The starting design was a 69-residue, three-helix minibinder against the bacterial outer membrane lipoprotein Blc. Its second helix lay across the target's strands and aromatic-rich loops and made most of the contacts, with the N-terminal loop and the other two helices covering the edges.

Target sequence: MLAVGALLALACGGAPSSPPQSTVPRVDLGRYAGTWYEIASFPMYFQRGCVATTATYTPRGDGKIGVRNRCLDESFDGEERSVDGIAWPLDETNAKLAVQFFWPFTGDYWVIALDPDYRWAVVGHPERDYLWILSRTPQIDAALYDELVGRARAQGYDVSRLRRTPQPER

Starting binder: MKRKLTREEFEEFVRENLKELFERRKKEGKSVSLDIPMHANYHIYLALMFGLDPDEANEVFDEVYEEVR

Predicted complex (target, then binder):
Amino acid sequence: MLAVGALLALACGGAPSSPPQSTVPRVDLGRYAGTWYEIASFPMYFQRGCVATTATYTPRGDGKIGVRNRCLDESFDGEERSVDGIAWPLDETNAKLAVQFFWPFTGDYWVIALDPDYRWAVVGHPERDYLWILSRTPQIDAALYDELVGRARAQGYDVSRLRRTPQPER
Amino acid sequence: MKRKLTREEFEEFVRENLKELFERRKKEGKSVSLDIPMHANYHIYLALMFGLDPDEANEVFDEVYEEVR
């Protein structure tokens, strides 16, 4: 029940109209850098779309992070599409970042679950309008996938919106 | 050869996504205005990925936002 309980939690971080969401306590951006495969996301469906989607994060010398998102057009044999952006941490935890692809707009990037060995991550948004499940490998086993979906659900996400992103078998 | 996203396809995408967003937030009693730069950022990102000009994508996003708000 959100009514009274949510209101009573106001002193610990506010009592928003949605359930509270937490990020991981800290992200080591050096370990987070590199390439992540998108396993699933809240998608925008185009009839023809991207497959093999990845995000690559590269530390810059100015404290910001270069972002390159890429995919293959329609099939694993398709031509590469890519977009560059920048990201930067919003606080000392590095678990909440701003991401920008086109000035002056920014999006929030909240790391809500992260493998202790940085092999997978779940990334969300403060209002839960976006969700990504990321992995260092193009495939993860079904038990892990189900666990990560469960973590997102526990944080208040509508996981029925998740769609698997096509990725190569190995 | 990469297929480009048409303005009309992007417009439909934005309309569907923003309608769902506004309906959900209205049921939750939240303001949608706090998220506009956030949603613009990610919708323009998708437009760029699929080859739509970013100024055109921003124009479409703004037009649809005003239509559905």

All structures and outcomes here were computed, and none was checked by experiment. Each trial modified the best design so far, which I call the template.

Trial 1 changed F to P at position 50, in helix 2, and predicted affinity fell far below the template's. The phenylalanine had rested against target F46, G49, C50 and R81, whereas the variant could not be placed reliably. Proline removes the ring and a backbone hydrogen-bond donor, so both packing and helix shape may have suffered.

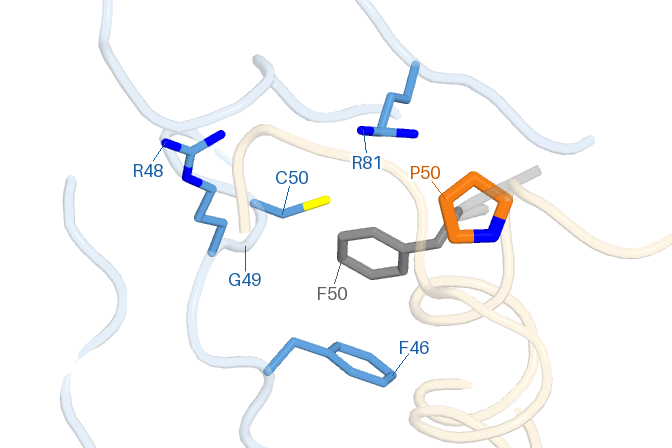
F to P at position 50, overlaid on the earlier pose near target F46, C50 and R81, with the old side chain gray, the new one orange and target residues blue. Dashes in these pictures mark polar contacts in a single prediction; the discussion ignores those that don't recur across predictions.

In trial 2, the binder bearing R to Y at position 24 was predicted to hold less tightly than the template. This helix 1 change replaced a like-charge pairing with target R161 by packing against D158 and R161. That sounds helpful, but binder Y42 also lost contact with target F101, which may have mattered more.

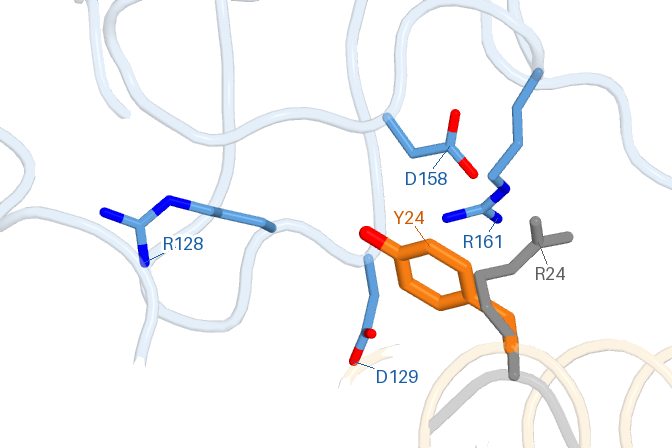
R to Y at position 24 near target D158 and R161, with the old binder overlaid on the new pose.

Trial 3, M to D at position 38 in helix 2, favored binding in the prediction and became the template. Methionine had touched target G107, D108, H125 and Y130 and made a backbone hydrogen bond to T106. Aspartate kept the G107 and H125 contacts and hydrogen-bonded to H125, while binder K2 gained a bond to the backbone of target E80. These bonds perhaps outweighed placing an acid beside target D108.

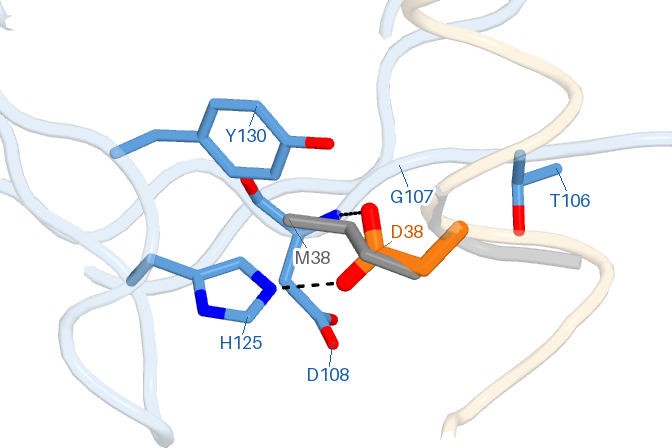
M to D at position 38, with target G107, D108 and H125.

Trial 4 brought three helix 2 changes: P to I at position 37, H to F at 39 and N to Y at 41. They hurt predicted binding badly and left no trustworthy pose. Binder P37 had only grazed the target, but H39 had hydrogen-bonded to target D129 and Y130, and N41 to the backbone of target V99 and F101. Bulkier rings probably could not reproduce those bonds, though no single change can be blamed.

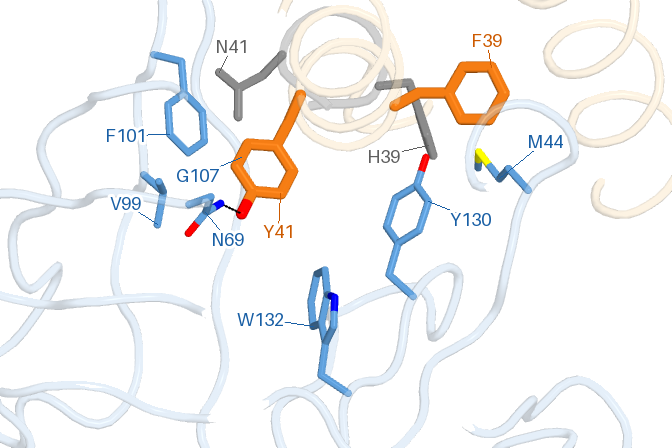
N to Y at position 41 and H to F at 39, with target V99, F101 and Y130.

When trial 5 introduced K to L at position 2, E to K at 9 and H to F at 39, modelled binding became far looser. In the N-terminal loop, leucine touched target E79, where lysine had met D73, E80 and R81. Position 9, in helix 1, lost a faint contact with target Q47. Binder F39 lacked both of histidine's hydrogen bonds, so lost polar contacts are a plausible cause.

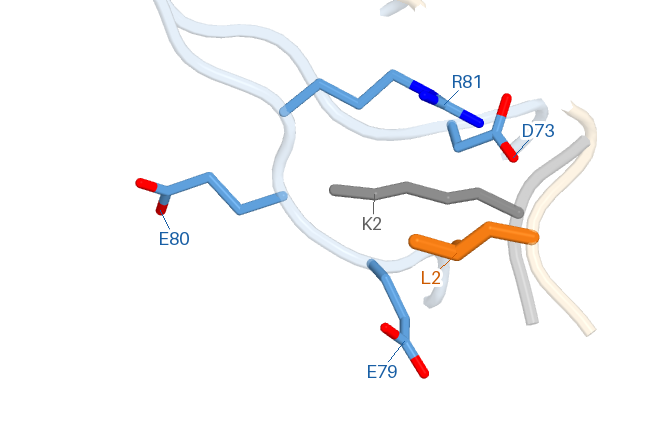
K to L at position 2, with target D73, E79, E80 and R81.

Trial 6 set H to Y at position 39, N to A at 41 and Y to F at 45 against the template: far weaker, by prediction. All three still packed on the target, but position 39 lost its hydrogen bond to target Y130, 41 its two to the target backbone, and 45 its bond to target N69. Packing alone apparently did not compensate.

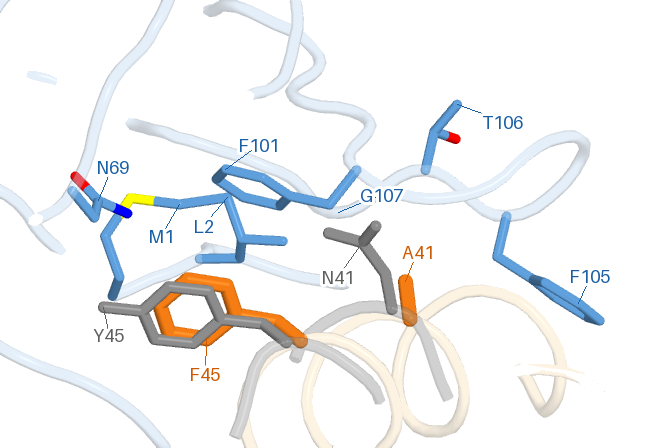
N to A at position 41 and Y to F at 45, with target N69, F101 and F105.

For trial 7, M to L at position 49 and F to L at 50, predicted affinity declined steeply. Binder M49, in helix 2, had reached across target strand residues N69, C71 and R81 through V83. The variant had no dependable pose, suggesting that two leucines could not fill the space of a flexible methionine and a flat ring, despite being hydrophobic.

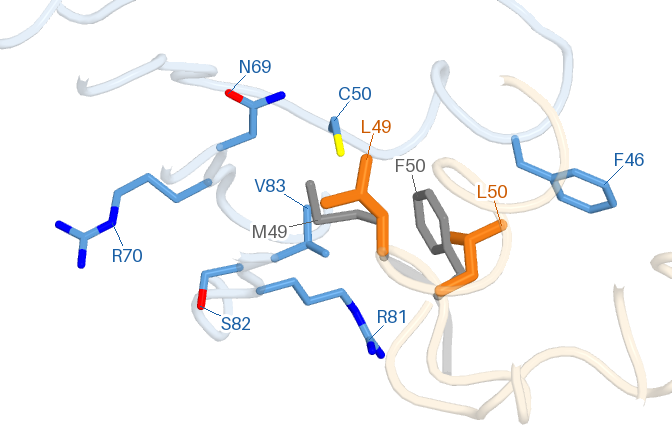
M to L at position 49 and F to L at 50, with target F46, N69, R81 and V83.

The trial 8 binder, bearing Y to M at position 45, was expected to engage about as tightly as the template and was not kept. Methionine lost the hydrogen bond and packing with target N69 but still met V83 and F101. Covering that hydrophobic patch seemed to be this position's main job.

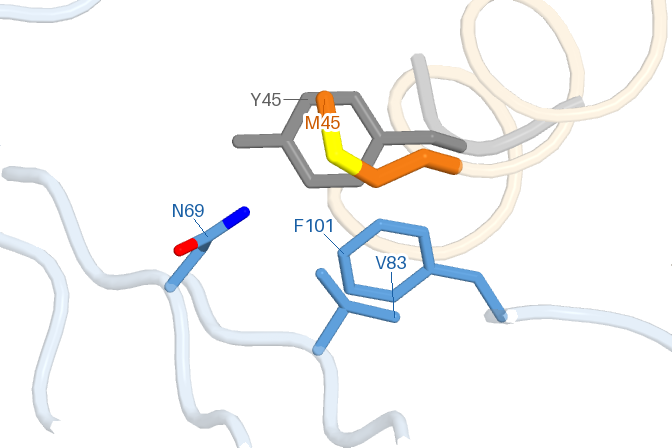
Y to M at position 45, with target N69, V83 and F101.

In trial 9, Y to F at position 42 in helix 2 strongly disfavored predicted binding, and the binder's placement became uncertain. Tyrosine had nestled among target M44, F101, G107, Y130 and W132 and hydrogen-bonded to the backbone of D108. Only the hydroxyl was removed, so this pocket appears to want a ring with a polar tip.

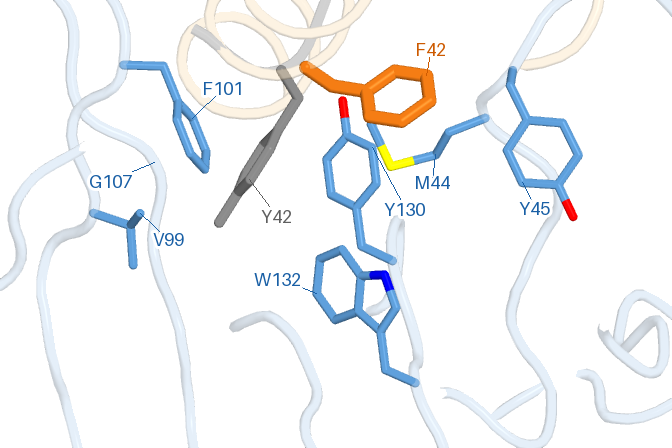
Y to F at position 42, overlaid on the earlier pose among target F101, Y130 and W132.

Next came trial 10: L to A at position 21, R to D at 24 and F to L at 50. It hurt computed binding severely. In helix 1, binder L21 had leaned on target D129 and R24 on target R161, while F50 had lain against target C50 and R81. Smaller side chains may have given up that packing, but there was no reliable pose to check.

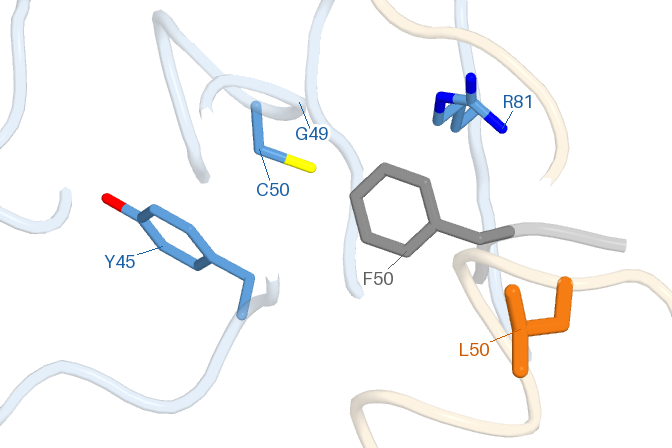
F to L at position 50, overlaid on the earlier pose near target Y45, G49, C50 and R81.

With I to V at position 36 in trial 11, predicted binding held steady and the template stayed. Neither side chain at this helix 2 position made lasting contact with the target, which probably explains why one carbon mattered so little.

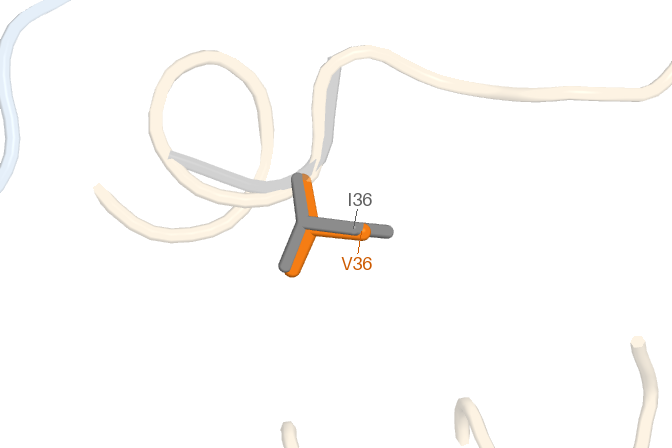
I to V at position 36, with no target residue close enough to draw.

Trial 12 compared M to K at position 1 plus H to I at 39 with the template, and the prediction was weaker. The binder's first residue went from brushing target E79 to forming a backbone hydrogen bond with it. That apparently did not repay the loss of histidine's bonds to target D129 and Y130, which isoleucine's side chain cannot make.

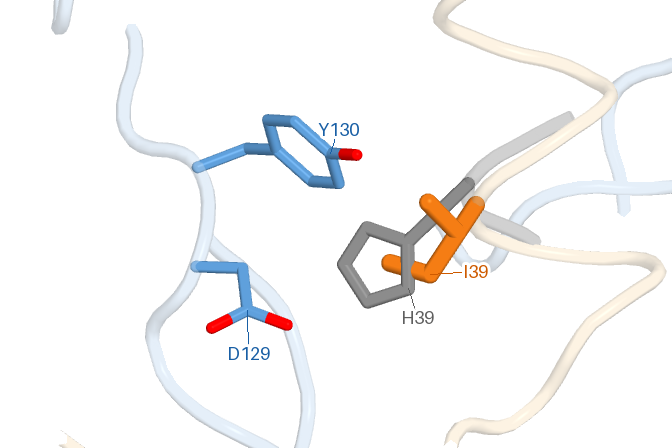
H to I at position 39, with target D129 and Y130.

Trial 13 combined D to M at position 38, Y to M at 45 and D to F at 62. Predicted affinity improved, and all three were carried forward. Binder M38 gave up the hydrogen bond to target H125 but regained Y130 and removed the charge conflict with D108, while binder M45 again covered target V83 and F101. In helix 3, F62 reached target F105, where aspartate had made no steady contact. That aromatic pairing is a tempting explanation, since methionine had earlier been worse at 38 and neutral at 45, but it was never tested alone.

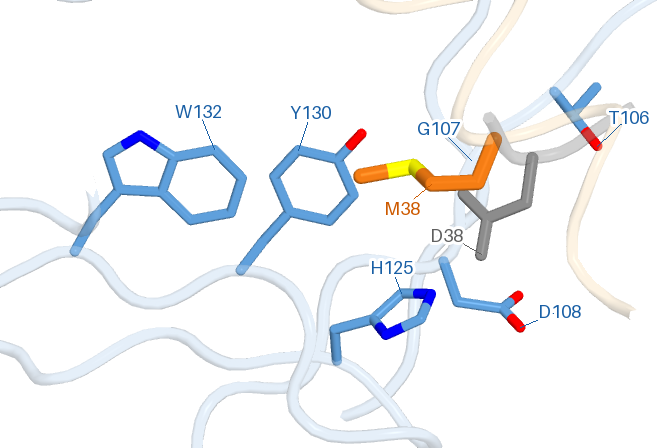
D to M at position 38, with target D108, H125 and Y130.

The trial 14 binder, bearing F to I at position 13 and L to K at 34, was predicted to engage more tightly and became the template. In helix 1, isoleucine kept target F46 but let go of M44 and Y45, and binder E12 now packed against target Y45. In the loop before helix 2, lysine just reached target E127, where leucine had no lasting partner. Charge attraction may have helped, but the contacts do not clearly explain the gain.

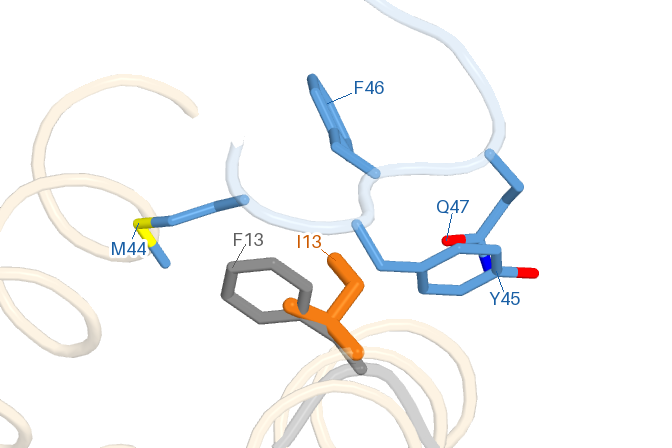
F to I at position 13, with target M44, Y45 and F46.

In trial 15, I to V at position 13, R to G at 25 and D to T at 55 had a neutral influence on predicted binding and were not kept. Valine still met target F46, and position 55 in helix 3 lost only a glancing contact with target F102. Glycine removed helix 1 salt bridges to target E127 and D129, but binder K30 picked up both residues, possibly compensating.

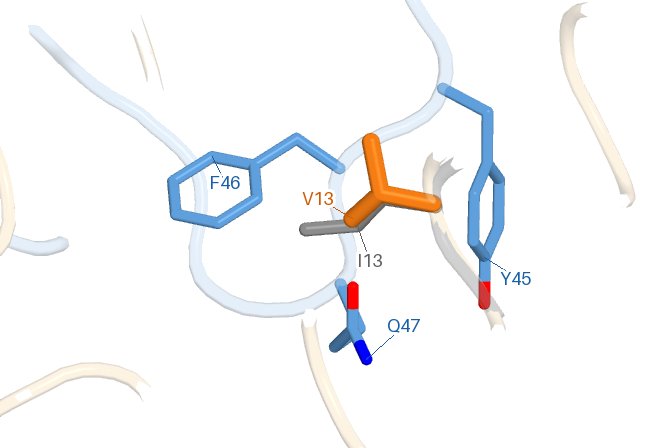
I to V at position 13, with target Y45, F46 and Q47.

Then there was trial 16, K to Y at position 34. It left predicted binding about the same, so lysine stayed. Tyrosine made fuller contact with target E127, while binder K2 lost target E79, perhaps an even trade at the rim.

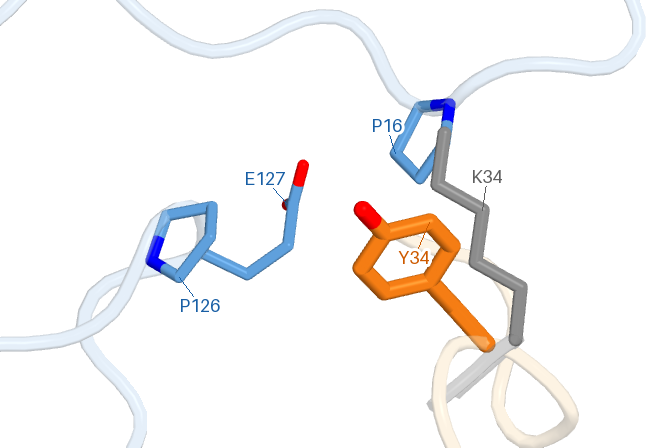
K to Y at position 34, with target P126 and E127.

Introducing R to W at position 24, R to K at 25 and H to F at 39 in trial 17 gave looser modelled binding. Tryptophan lay against target D129 and R161 but lost arginine's salt bridge to D129. Lysine bridged to target D129 but not E127, and phenylalanine lost the hydrogen bond to target Y130. This acidic loop seemed to prefer polar partners to added bulk.

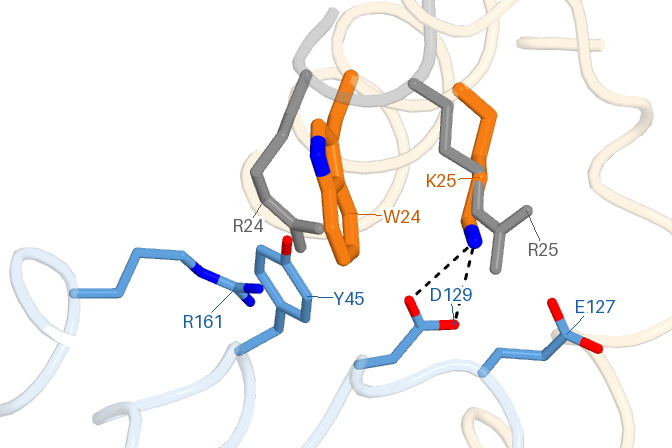
R to W at position 24 and R to K at 25, with target E127, D129 and R161.

Trial 18 put R to N at position 25 and F to D at 62 against the template: far weaker in the prediction, with no credible pose. The changes removed the arginine that bridged to target E127 and D129 and the ring that covered F105. Since losing that arginine was tolerated in trial 15, I suspect the ring mattered more, though the two were not separated.

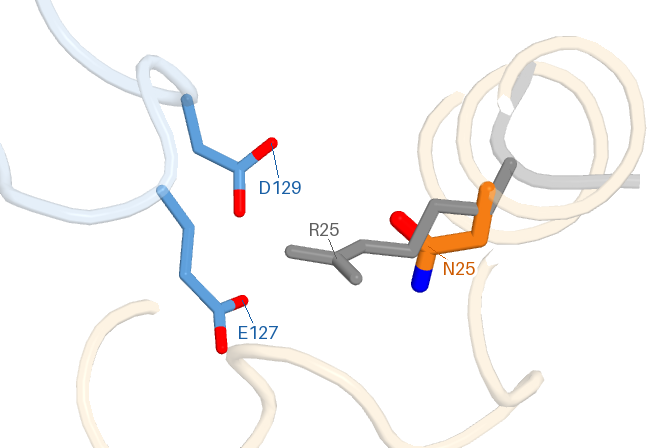
R to N at position 25, overlaid on the earlier pose near target E127 and D129.

For trial 19, M to Y at position 49, predicted affinity declined from the template. Tyrosine kept all of methionine's packing partners and added hydrogen bonds with target R70 and R81. Elsewhere, bonds were both gained and lost, with binder E12 losing one to target Y45. The contacts do not account for the decline.

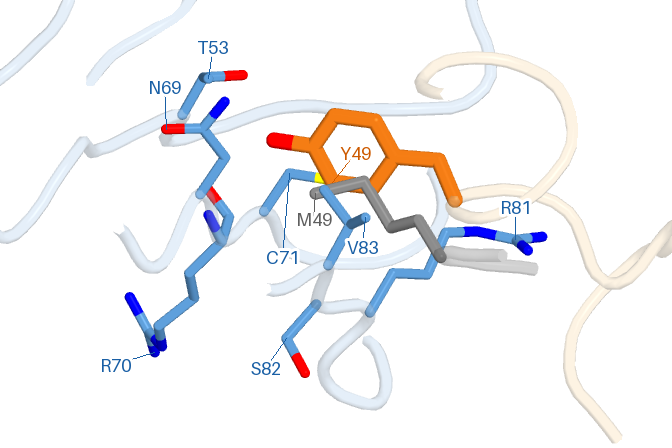
M to Y at position 49, with target N69, R70, R81 and V83.

The best design overall came from trial 14 and was predicted to bind far better than the start. Its net changes were F to I at position 13, L to K at 34, Y to M at 45 and D to F at 62.

Final binder: MKRKLTREEFEEIVRENLKELFERRKKEGKSVSKDIPMHANYHIMLALMFGLDPDEANEVFFEVYEEVR

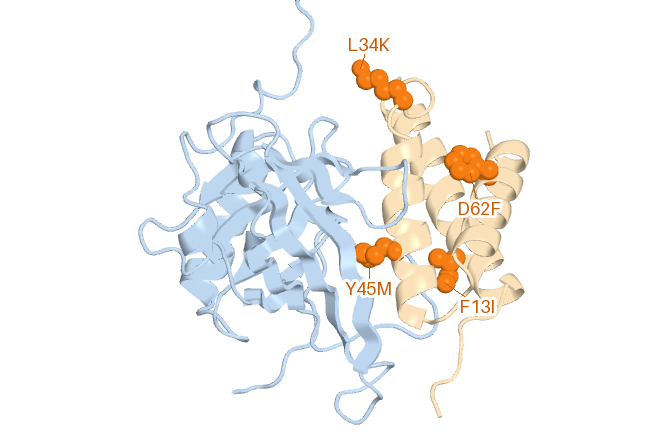
The final complex, with the target pale blue, the binder pale orange and side chains that differ from the start as orange spheres.

The predictions favored a second helix that combined packing with well-placed polar groups. On the binder, that meant tyrosine at 42, methionine at 49 and phenylalanine at 50, and probably histidine at 39 and asparagine at 41, although those two were only changed alongside others. Position 45 accepted tyrosine or methionine, and 38 aspartate or methionine depending on context. Around that core, the best design offered a hydrophobic residue at 13 for target F46, an aromatic ring at 62 for target F105, and basic side chains near target E127 and D129. The predictions argued against proline at 50, paired leucines at 49 and 50, tyrosine at 24 or 49, and stripping hydrogen-bonding groups from positions 39, 41 and 42.